# Designing a nanobody against an Mss4-like protein from Delphacidae

Target, the Mss4-like protein: MEKEQTLNIDELKEENGKNKRKLVCSFCPSVILIAGDGLYTEIEFALPTMTKQKGSDEVVEDQLSRYWRVANMYDFHNVGFSNTVDRNGQKKYLTCAECDMGPIGFFDTETKLSYVALARVKHEQ

Starting nanobody (numbered sequentially along the chain): QVQLVESGGRLVQTGGSLRLSCAASGDTDSINTMGWFRQAPGKEREFVAAIIFIIDSTYYADSVAGRFTISRDNAKNTVALQMNSLKPEDTAIYYCAAILGSHRIRPYDYWGQGTQVTVSS

The predicted pose of the binder on its target:
């Protein structure tokens, strides 16, 4: 996975903040989100290290701040949810539904907004 | 195996209201998402509404937002679609659908046989 600090944000987002490229799973060919449906957002949120989501007890986390915000869940072409919630119990982790790798992001149960970490997906055209 | 049975479809006048219901039977413990789709004659099946159980959240097609409400009955694995301010373009066969096993938003694994809704001028 690419470290967050090495990402060139200007090559990945439009002037209006939307994702310039489609988002693809880092471990399989599945498309997560097409270009234009995510809004670049800086929010501090740590995600557990990427792994298969069934049965994971991993507590090692990556501190991340760069996310694509998605307001309507049904804009995703592919997304799933982990059974595991974050430590505070207010967020659900997002996964690739095809290969079950994740977390690729989180869903905020209060605002109903979804966030996909730039560091957890490939950006392809 | 899951079986889905829709009910409540009928003829109503423009501006009217109608409530559809969908009951699931069989191996229902694995149902994670239920939704409604519709198909008018000569058109492709289109998404209407869904409720995703794990996040307790509802989603709607733009064409029905603000007029239709999907809800989960306190009865296990039953959902309803309350349809208000009905228009002739809402005329269609309405299908209930369910996702089992994984917590995903598509594709849907099981489908009902449909219930006809007809909205007259």
């Amino acid at each position: 996975m690419e470290k967050e600090q090495t990402l060139n944000i200007d090559e990945l987002k439009e002037e209006n903040g939307k994702n310039k490229r489609k988002l693809v799973c880092s471990f399989c060919p599945s498309v997560i989100l097409i270009a234009g449906d995510g809004l670049y957002t800086e929010i501090e949120f740590a995600l557990p290290t990427m792994t298969k989501q069934k049965g994971s007890d991993e507590v090692v986390e990556d501190q991340l701040s760069r996310y694509w915000r998605v307001a309507n869940m049904y804009d995703f072409h592919n997304v799933g949810f982990s059974n595991t919630v974050d430590r505070n119990g207010q967020k659900k982790y997002l996964t690739c539904a095809e290969c079950d790798m994740g977390p690729i992001g989180f869903f905020d149960t209060e605002t109903k907004l979804s966030y996909v970490a730039l560091a957890r997906v490939k950006h392809e055209q | 195996q899951v079986q889905l049975v829709e009910s409540g479809g009928r003829l109503v006048q423009t501006g009217g209201s109608l409530r559809l219901s969908c009951a699931a039977s069989g191996d229902t413990d694995s149902i994670n998402t239920m939704g409604w789709f519709r198909q008018a004659p000569g058109k492709e099946r289109e998404f209407v509404a869904a409720i995703i159980f794990i996040i307790d959240s509802t989603y709607y097609a733009d064409s029905v937002a603000g007029r239709f409400t999907i809800s989960r009955d306190n009865a296990k694995n039953t959902v309803a679609l309350q349809m208000n301010s009905l228009k002739p373009e809402d005329t269609a066969i309405y299908y209930c659908a369910a996702i089992l096993g994984s917590h995903r938003i598509r594709p849907y694994d099981y489908w009902g046989q449909g219930t006809q809704v007809t909205v007259s001028s």

All structures and binding effects described here are computer predictions, not measurements.

## Trial 1: Ser102→Lys

The nanobody's Ser102 sits in the CDR3 loop and makes no steady contact with the target. With lysine in its place, computed binding stays about the same. The new side chain hydrogen-bonds to the backbone of the target's Ala97, but an exposed bond like this may gain little over bonding to water. The starting design remains the parent.

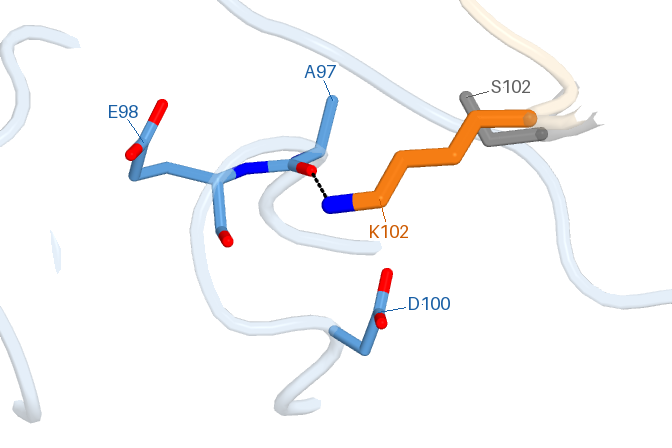
Ser102→Lys near target Ala97, Glu98 and Asp100, with the old side chain in gray, the new one in orange and target residues in blue. Throughout, dashed lines are the polar contacts of just the one model drawn; the text counts only contacts that most of the models share.

## Trial 2: Ile54→Met and Ser102→Lys

This trial pairs the same lysine with a mutation in CDR2, where Ile54 rests against the target's Phe81. The modelled interaction gets much weaker, and the pair is dropped. The nanobody has no reliable placement on the target, leaving no contacts to interpret. Since the lysine alone was harmless, suspicion falls on the methionine or the combination.

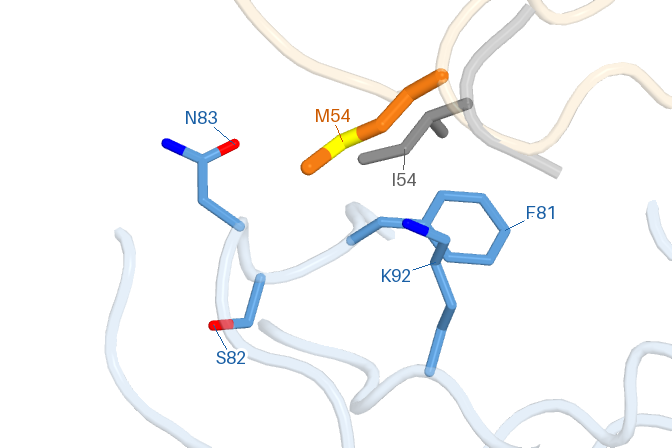
Ile54→Met with target Phe81, Ser82, Asn83 and Lys92.

## Trial 3: Ile54→Met

Here Ile54→Met is tested alone, swapping the branched side chain on the target's Phe81 for a longer, more flexible one. Computed binding goes down, though less than with the pair, and the parent stays. Met54 still touches Phe81, and the nanobody's His103 picks up a contact with target Gly80. The contacts don't explain the loss, but methionine may be paying for its flexibility without reaching a new partner.

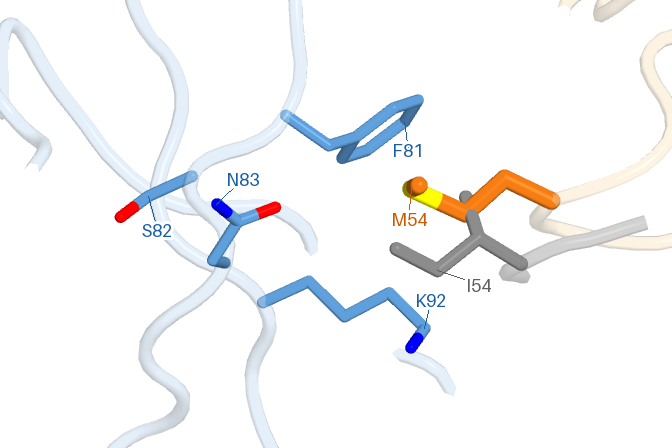
Ile54→Met beside target Phe81, Ser82, Asn83 and Lys92.

## Trial 4: Ile54→Met and His103→Lys

Both nanobody positions meet the target's Phe81: Ile54 leans on it, while His103 in CDR3 touches it and shares a backbone-to-backbone hydrogen bond with it. The modelled interaction weakens, so neither mutation is kept. The variant's position on the target is uncertain. Methionine alone already cost something, so this says little about the lysine.

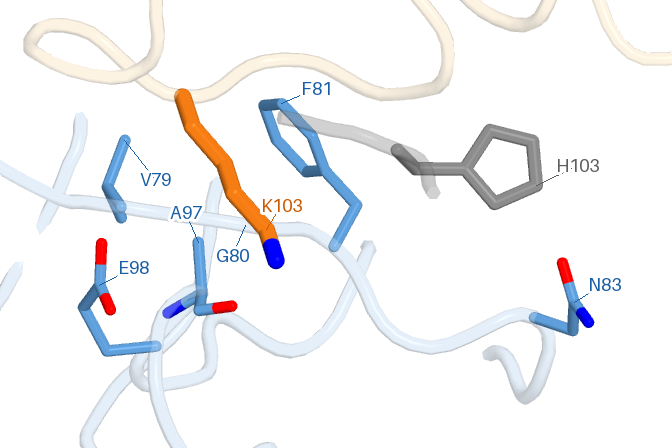
His103→Lys, with the variant laid onto the parent's pose, near target Val79, Gly80, Phe81, Asn83, Ala97 and Glu98.

## Trial 5: Ser102→Lys and Pro107→Ser

Neither Ser102 nor Pro107, both in CDR3, holds a steady contact with the target. Mutating them together makes computed binding go up, and this variant becomes the parent.

Ser107 makes no steady contact either, yet the loop sits differently. Lys102 now forms the backbone-to-backbone bond with the target's Phe81 and lies against both Phe81 and Asn83. The nanobody's His103 uses its side chain to bond to the Phe81 backbone, and its Ile105 trades target Val79 for Phe81. The lysine alone changed little, so removing the rigid proline probably lets the loop settle along this target strand. Whether serine would help without the lysine is untested.

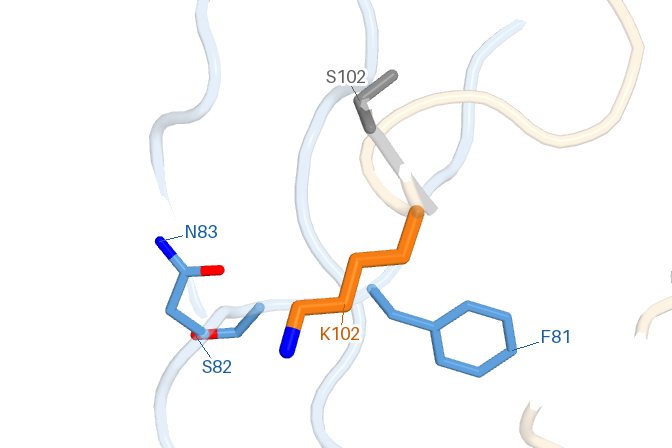
Ser102→Lys, with the old binder laid onto the new pose, beside target Phe81, Ser82 and Asn83.

## Trial 6: Ile52→Ala and Arg104→Leu

Ile52 in CDR2 only grazes the target's Met73, Tyr74 and Phe81, and Arg104 in CDR3 brushes its Val79, Gly80, Ala97 and Glu98. Computed binding falls sharply with the two mutations, and both are discarded. No dependable pose emerges. Alanine may leave a hollow by the hydrophobic patch, or leucine may remove a useful charge near Glu98, but the two effects can't be separated.

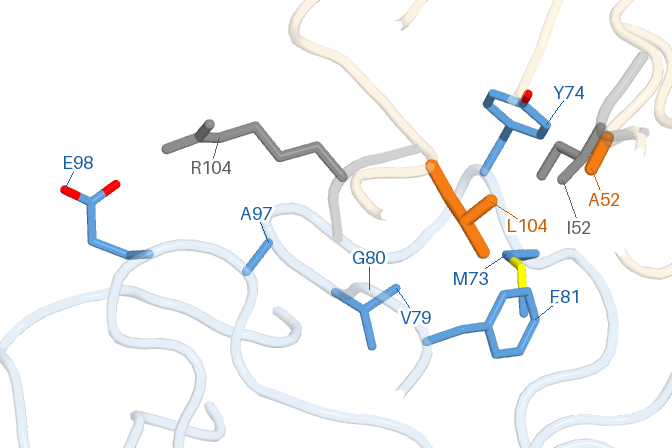
Arg104→Leu and Ile52→Ala with target Met73, Tyr74, Val79, Gly80, Phe81, Ala97 and Glu98.

## Trial 7: Arg106→Pro

Arg106 in CDR3 hydrogen-bonds to the backbone of the target's Tyr74 and Phe76, and also lies against Tyr74. Proline leaves the modelled interaction far weaker, and the parent is unchanged. The prediction offers no trustworthy pose. Proline cannot donate arginine's hydrogen bonds and also constrains the loop, and either could account for the loss.

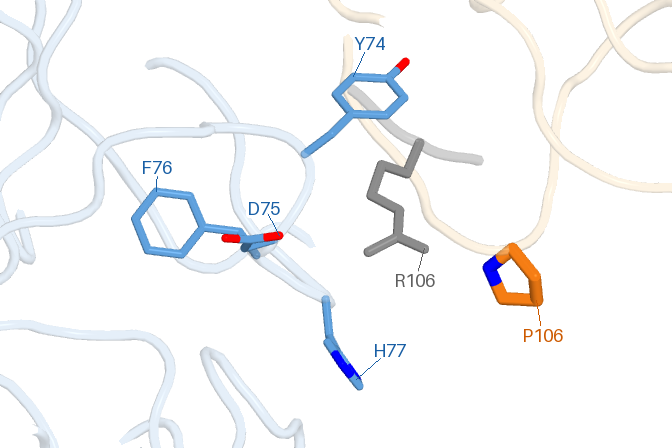
Arg106→Pro, with the variant laid onto the parent's pose, near target Tyr74, Asp75, Phe76 and His77.

## Trial 8: His103→Lys

In the current parent, His103 hydrogen-bonds to the target's Phe81 backbone and to its Asp100. The modelled interaction gets stronger with lysine, which is carried forward. Lys103 keeps the bond to Phe81 and lies against Asp100, forming a salt bridge. Histidine is mostly uncharged at neutral pH, so a full positive charge probably suits the aspartate better. Trial 4 tested this lysine alongside Met54 and before CDR3 shifted, which may explain the different result.

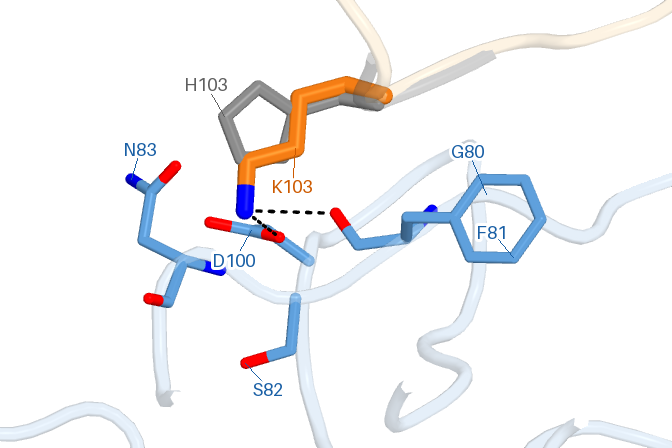
His103→Lys with target Gly80, Phe81, Ser82, Asn83 and Asp100.

## Trial 9: Tyr59→Arg

Tyr59, in CDR2, sits against Met73 and Tyr74 on a short target helix. With arginine there, computed binding drops steeply, and tyrosine stays. The variant has no well-defined placement. A flat aromatic ring likely covers this largely nonpolar surface better than a flexible, charged side chain can.

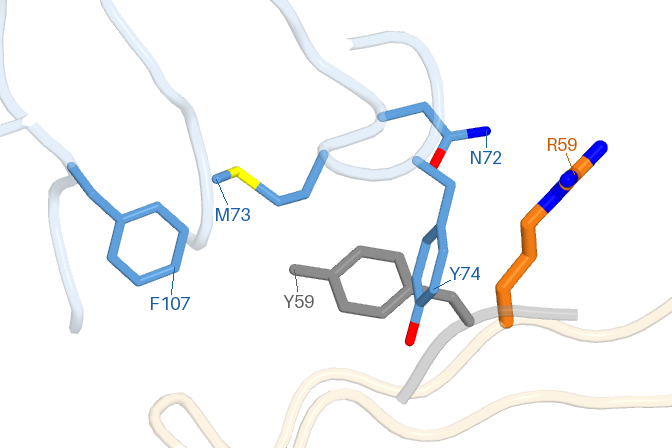
Tyr59→Arg near target Asn72, Met73, Tyr74 and Phe107.

## Trial 10: Arg106→Ala

Alanine trims Arg106, which bonds to the backbone of target Tyr74 and Phe76, down to a methyl group. The result is a much weaker modelled interaction, and the mutation is set aside. Again the pose is uncertain. Alanine lacks proline's backbone restrictions, so the shared loss points to the arginine side chain itself.

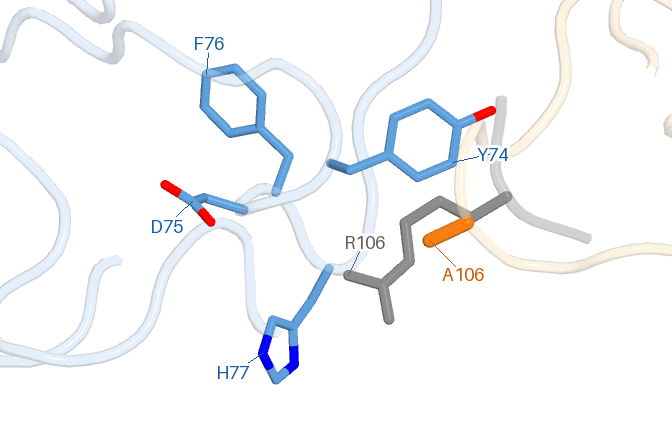
Arg106→Ala beside target Tyr74, Asp75, Phe76 and His77.

## Trial 11: Ile54→Met

Ile54 still rests on the target's Phe81, and methionine is now tried in a parent carrying Lys102, Lys103 and Ser107. Computed binding goes up, making this the new parent. Met54 keeps the Phe81 contact and also reaches the target's Lys92, which it did not do in trial 3. The rearranged CDR3 may position the nanobody so that the extra length finds a use.

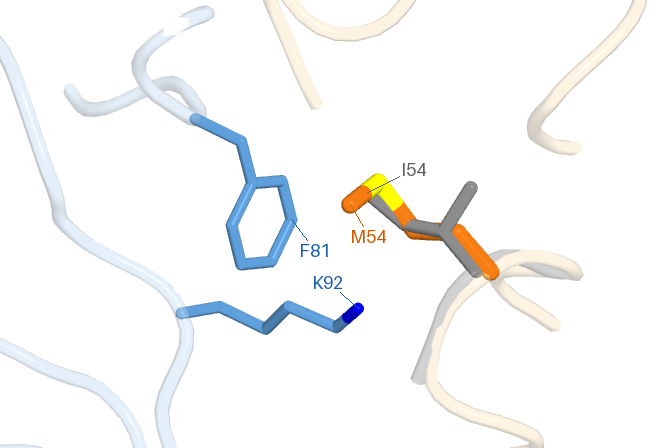
Ile54→Met with target Phe81 and Lys92.

## Trial 12: Lys103→Val

Valine, short and nonpolar, replaces the Lys103 that bonds to the target's Phe81 backbone and pairs with its Asp100. The modelled interaction weakens greatly, so lysine is retained. Val103 touches Phe81 but makes neither polar link, and neighboring Lys102 loses its hold on Phe81 and Asn83. New contacts from the nanobody's Arg106 to target His77, and from its Tyr108 to target Tyr74, don't compensate. Lys103 seems to steady this whole stretch of loop.

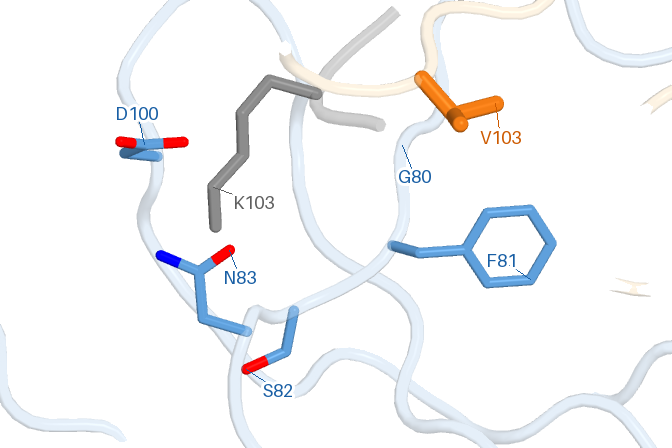
Lys103→Val near target Gly80, Phe81, Ser82, Asn83 and Asp100.

## Trial 13: Ile55→Leu and Arg106→Ile

Ile55 in CDR2 nestles among the target's Phe81, Lys92 and Phe107, and its backbone bonds to target Lys112. Arg106 holds the target backbone at Tyr74 and Phe76. Computed binding goes far down when both are mutated, and the pair is dropped. The model cannot place this variant with any certainty. Losing the arginine was very costly twice before and could explain the whole effect, so leucine can't be judged.

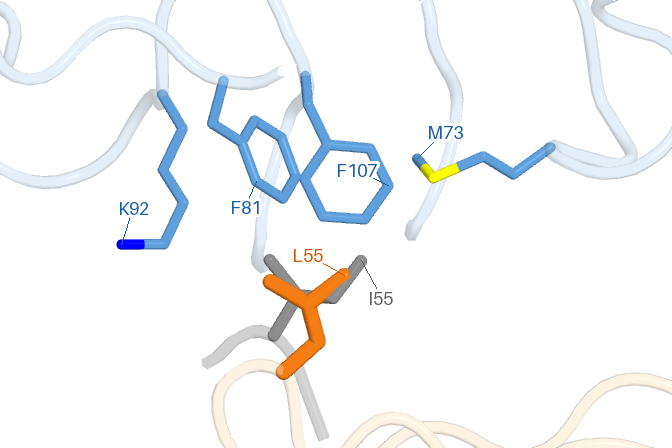
Ile55→Leu with target Met73, Phe81, Lys92 and Phe107.

## Trial 14: Ile105→Ala

Ile105 in CDR3 fits against the target's Met73, Tyr74 and Phe81, while its backbone hydrogen-bonds to Tyr74. Shrinking it to alanine makes the modelled interaction much weaker, and the parent stands. No convincing pose remains. Alanine is probably too small to fill the hydrophobic space between the target's helix and strand.

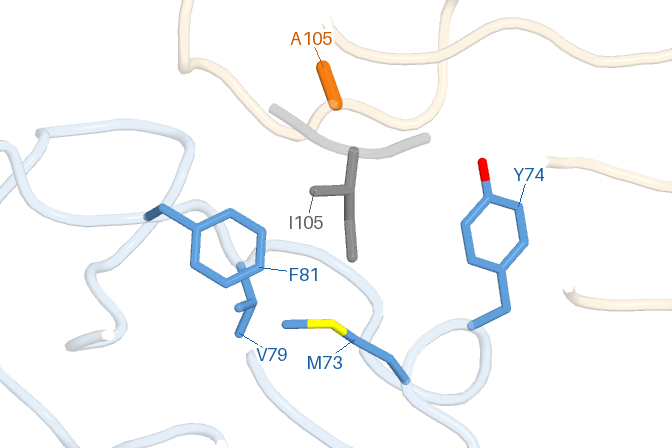
Ile105→Ala, with the variant laid onto the parent's pose, near target Met73, Tyr74, Val79 and Phe81.

## Trial 15: Ile105→Val

Valine keeps the branched shape of Ile105, with one carbon fewer to offer the target's Met73, Tyr74 and Phe81. Computed binding suffers a large drop, so isoleucine stays. Val105 still touches Met73 and Phe81 and keeps the backbone bond, but its side chain no longer presses against Tyr74. The nanobody's Lys103 also loses its bond to the Phe81 backbone. The site appears to need isoleucine's full reach.

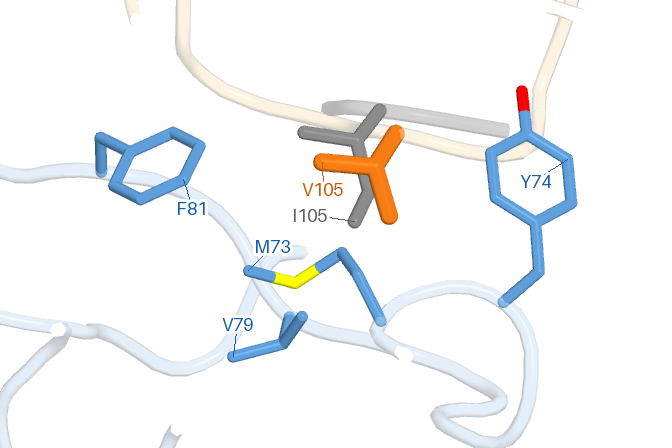
Ile105→Val beside target Met73, Tyr74, Val79 and Phe81.

## Trial 16: Thr33→Ile

Thr33 in CDR1 makes only glancing contact with the target's Tyr74. With isoleucine, the modelled interaction is far weaker, and the mutation is not kept. Ile33 makes no better contact. In CDR3, Lys102 gains a hydrogen bond to target Asn83, but Lys103 loses its bond to the Phe81 backbone and Ile105 comes away from Tyr74 and Phe81. The bulkier residue may be nudging CDR3 out of position.

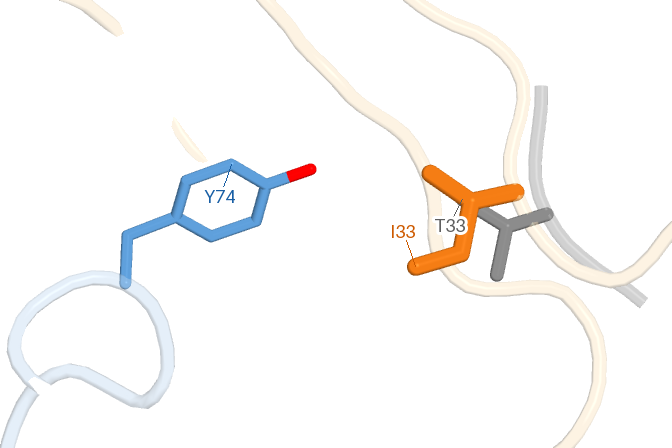
Thr33→Ile with target Tyr74.

## The final design

The best design comes from trial 11 and carries Ile54→Met, Ser102→Lys, His103→Lys and Pro107→Ser. Its computed binding is far stronger than the starting nanobody's, and its interface is predicted with confidence.

Final sequence: QVQLVESGGRLVQTGGSLRLSCAASGDTDSINTMGWFRQAPGKEREFVAAIIFMIDSTYYADSVAGRFTISRDNAKNTVALQMNSLKPEDTAIYYCAAILGKKRIRSYDYWGQGTQVTVSS

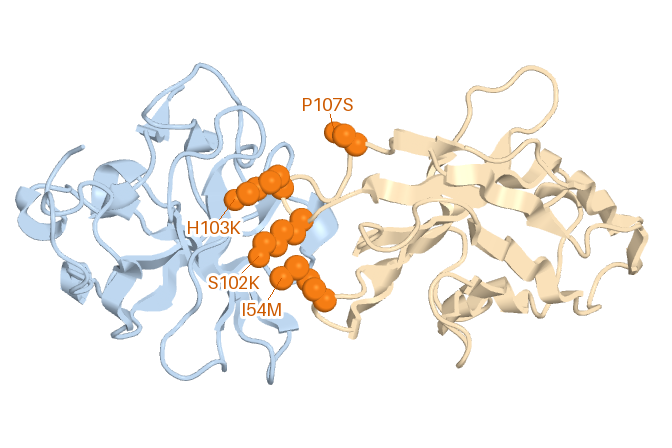
The final complex, with the target in pale blue, the nanobody in pale orange and the side chains that differ from the start as orange spheres.

## What this target wants from a binder

The predictions favor close hydrophobic cover of the target's Met73, Tyr74 and Phe81. The nanobody's Ile105 touches all of them, Tyr59 covers Met73 and Tyr74, and Phe47, Ala50 and Ile52 gather around Tyr74, which also hydrogen-bonds to Tyr108. Met54 and Ile55 extend the cover from target Phe81 to Lys92, although methionine helps only with the remodelled CDR3.

Around that core, the predictions favor polar groups that meet the target's backbone. On the nanobody, that means arginine at 106 for target Tyr74 and Phe76, and a backbone bond from Lys102 to target Phe81, seen once serine replaces Pro107. Position 103 does best with a long, positive side chain that reaches both the Phe81 backbone and target Asp100.

The models argue against shrinking the nanobody's Ile105, replacing Arg106, putting arginine at 59 or valine at 103, and enlarging Thr33 to isoleucine. They also suggest retesting a rejected mutation once a nearby loop has moved.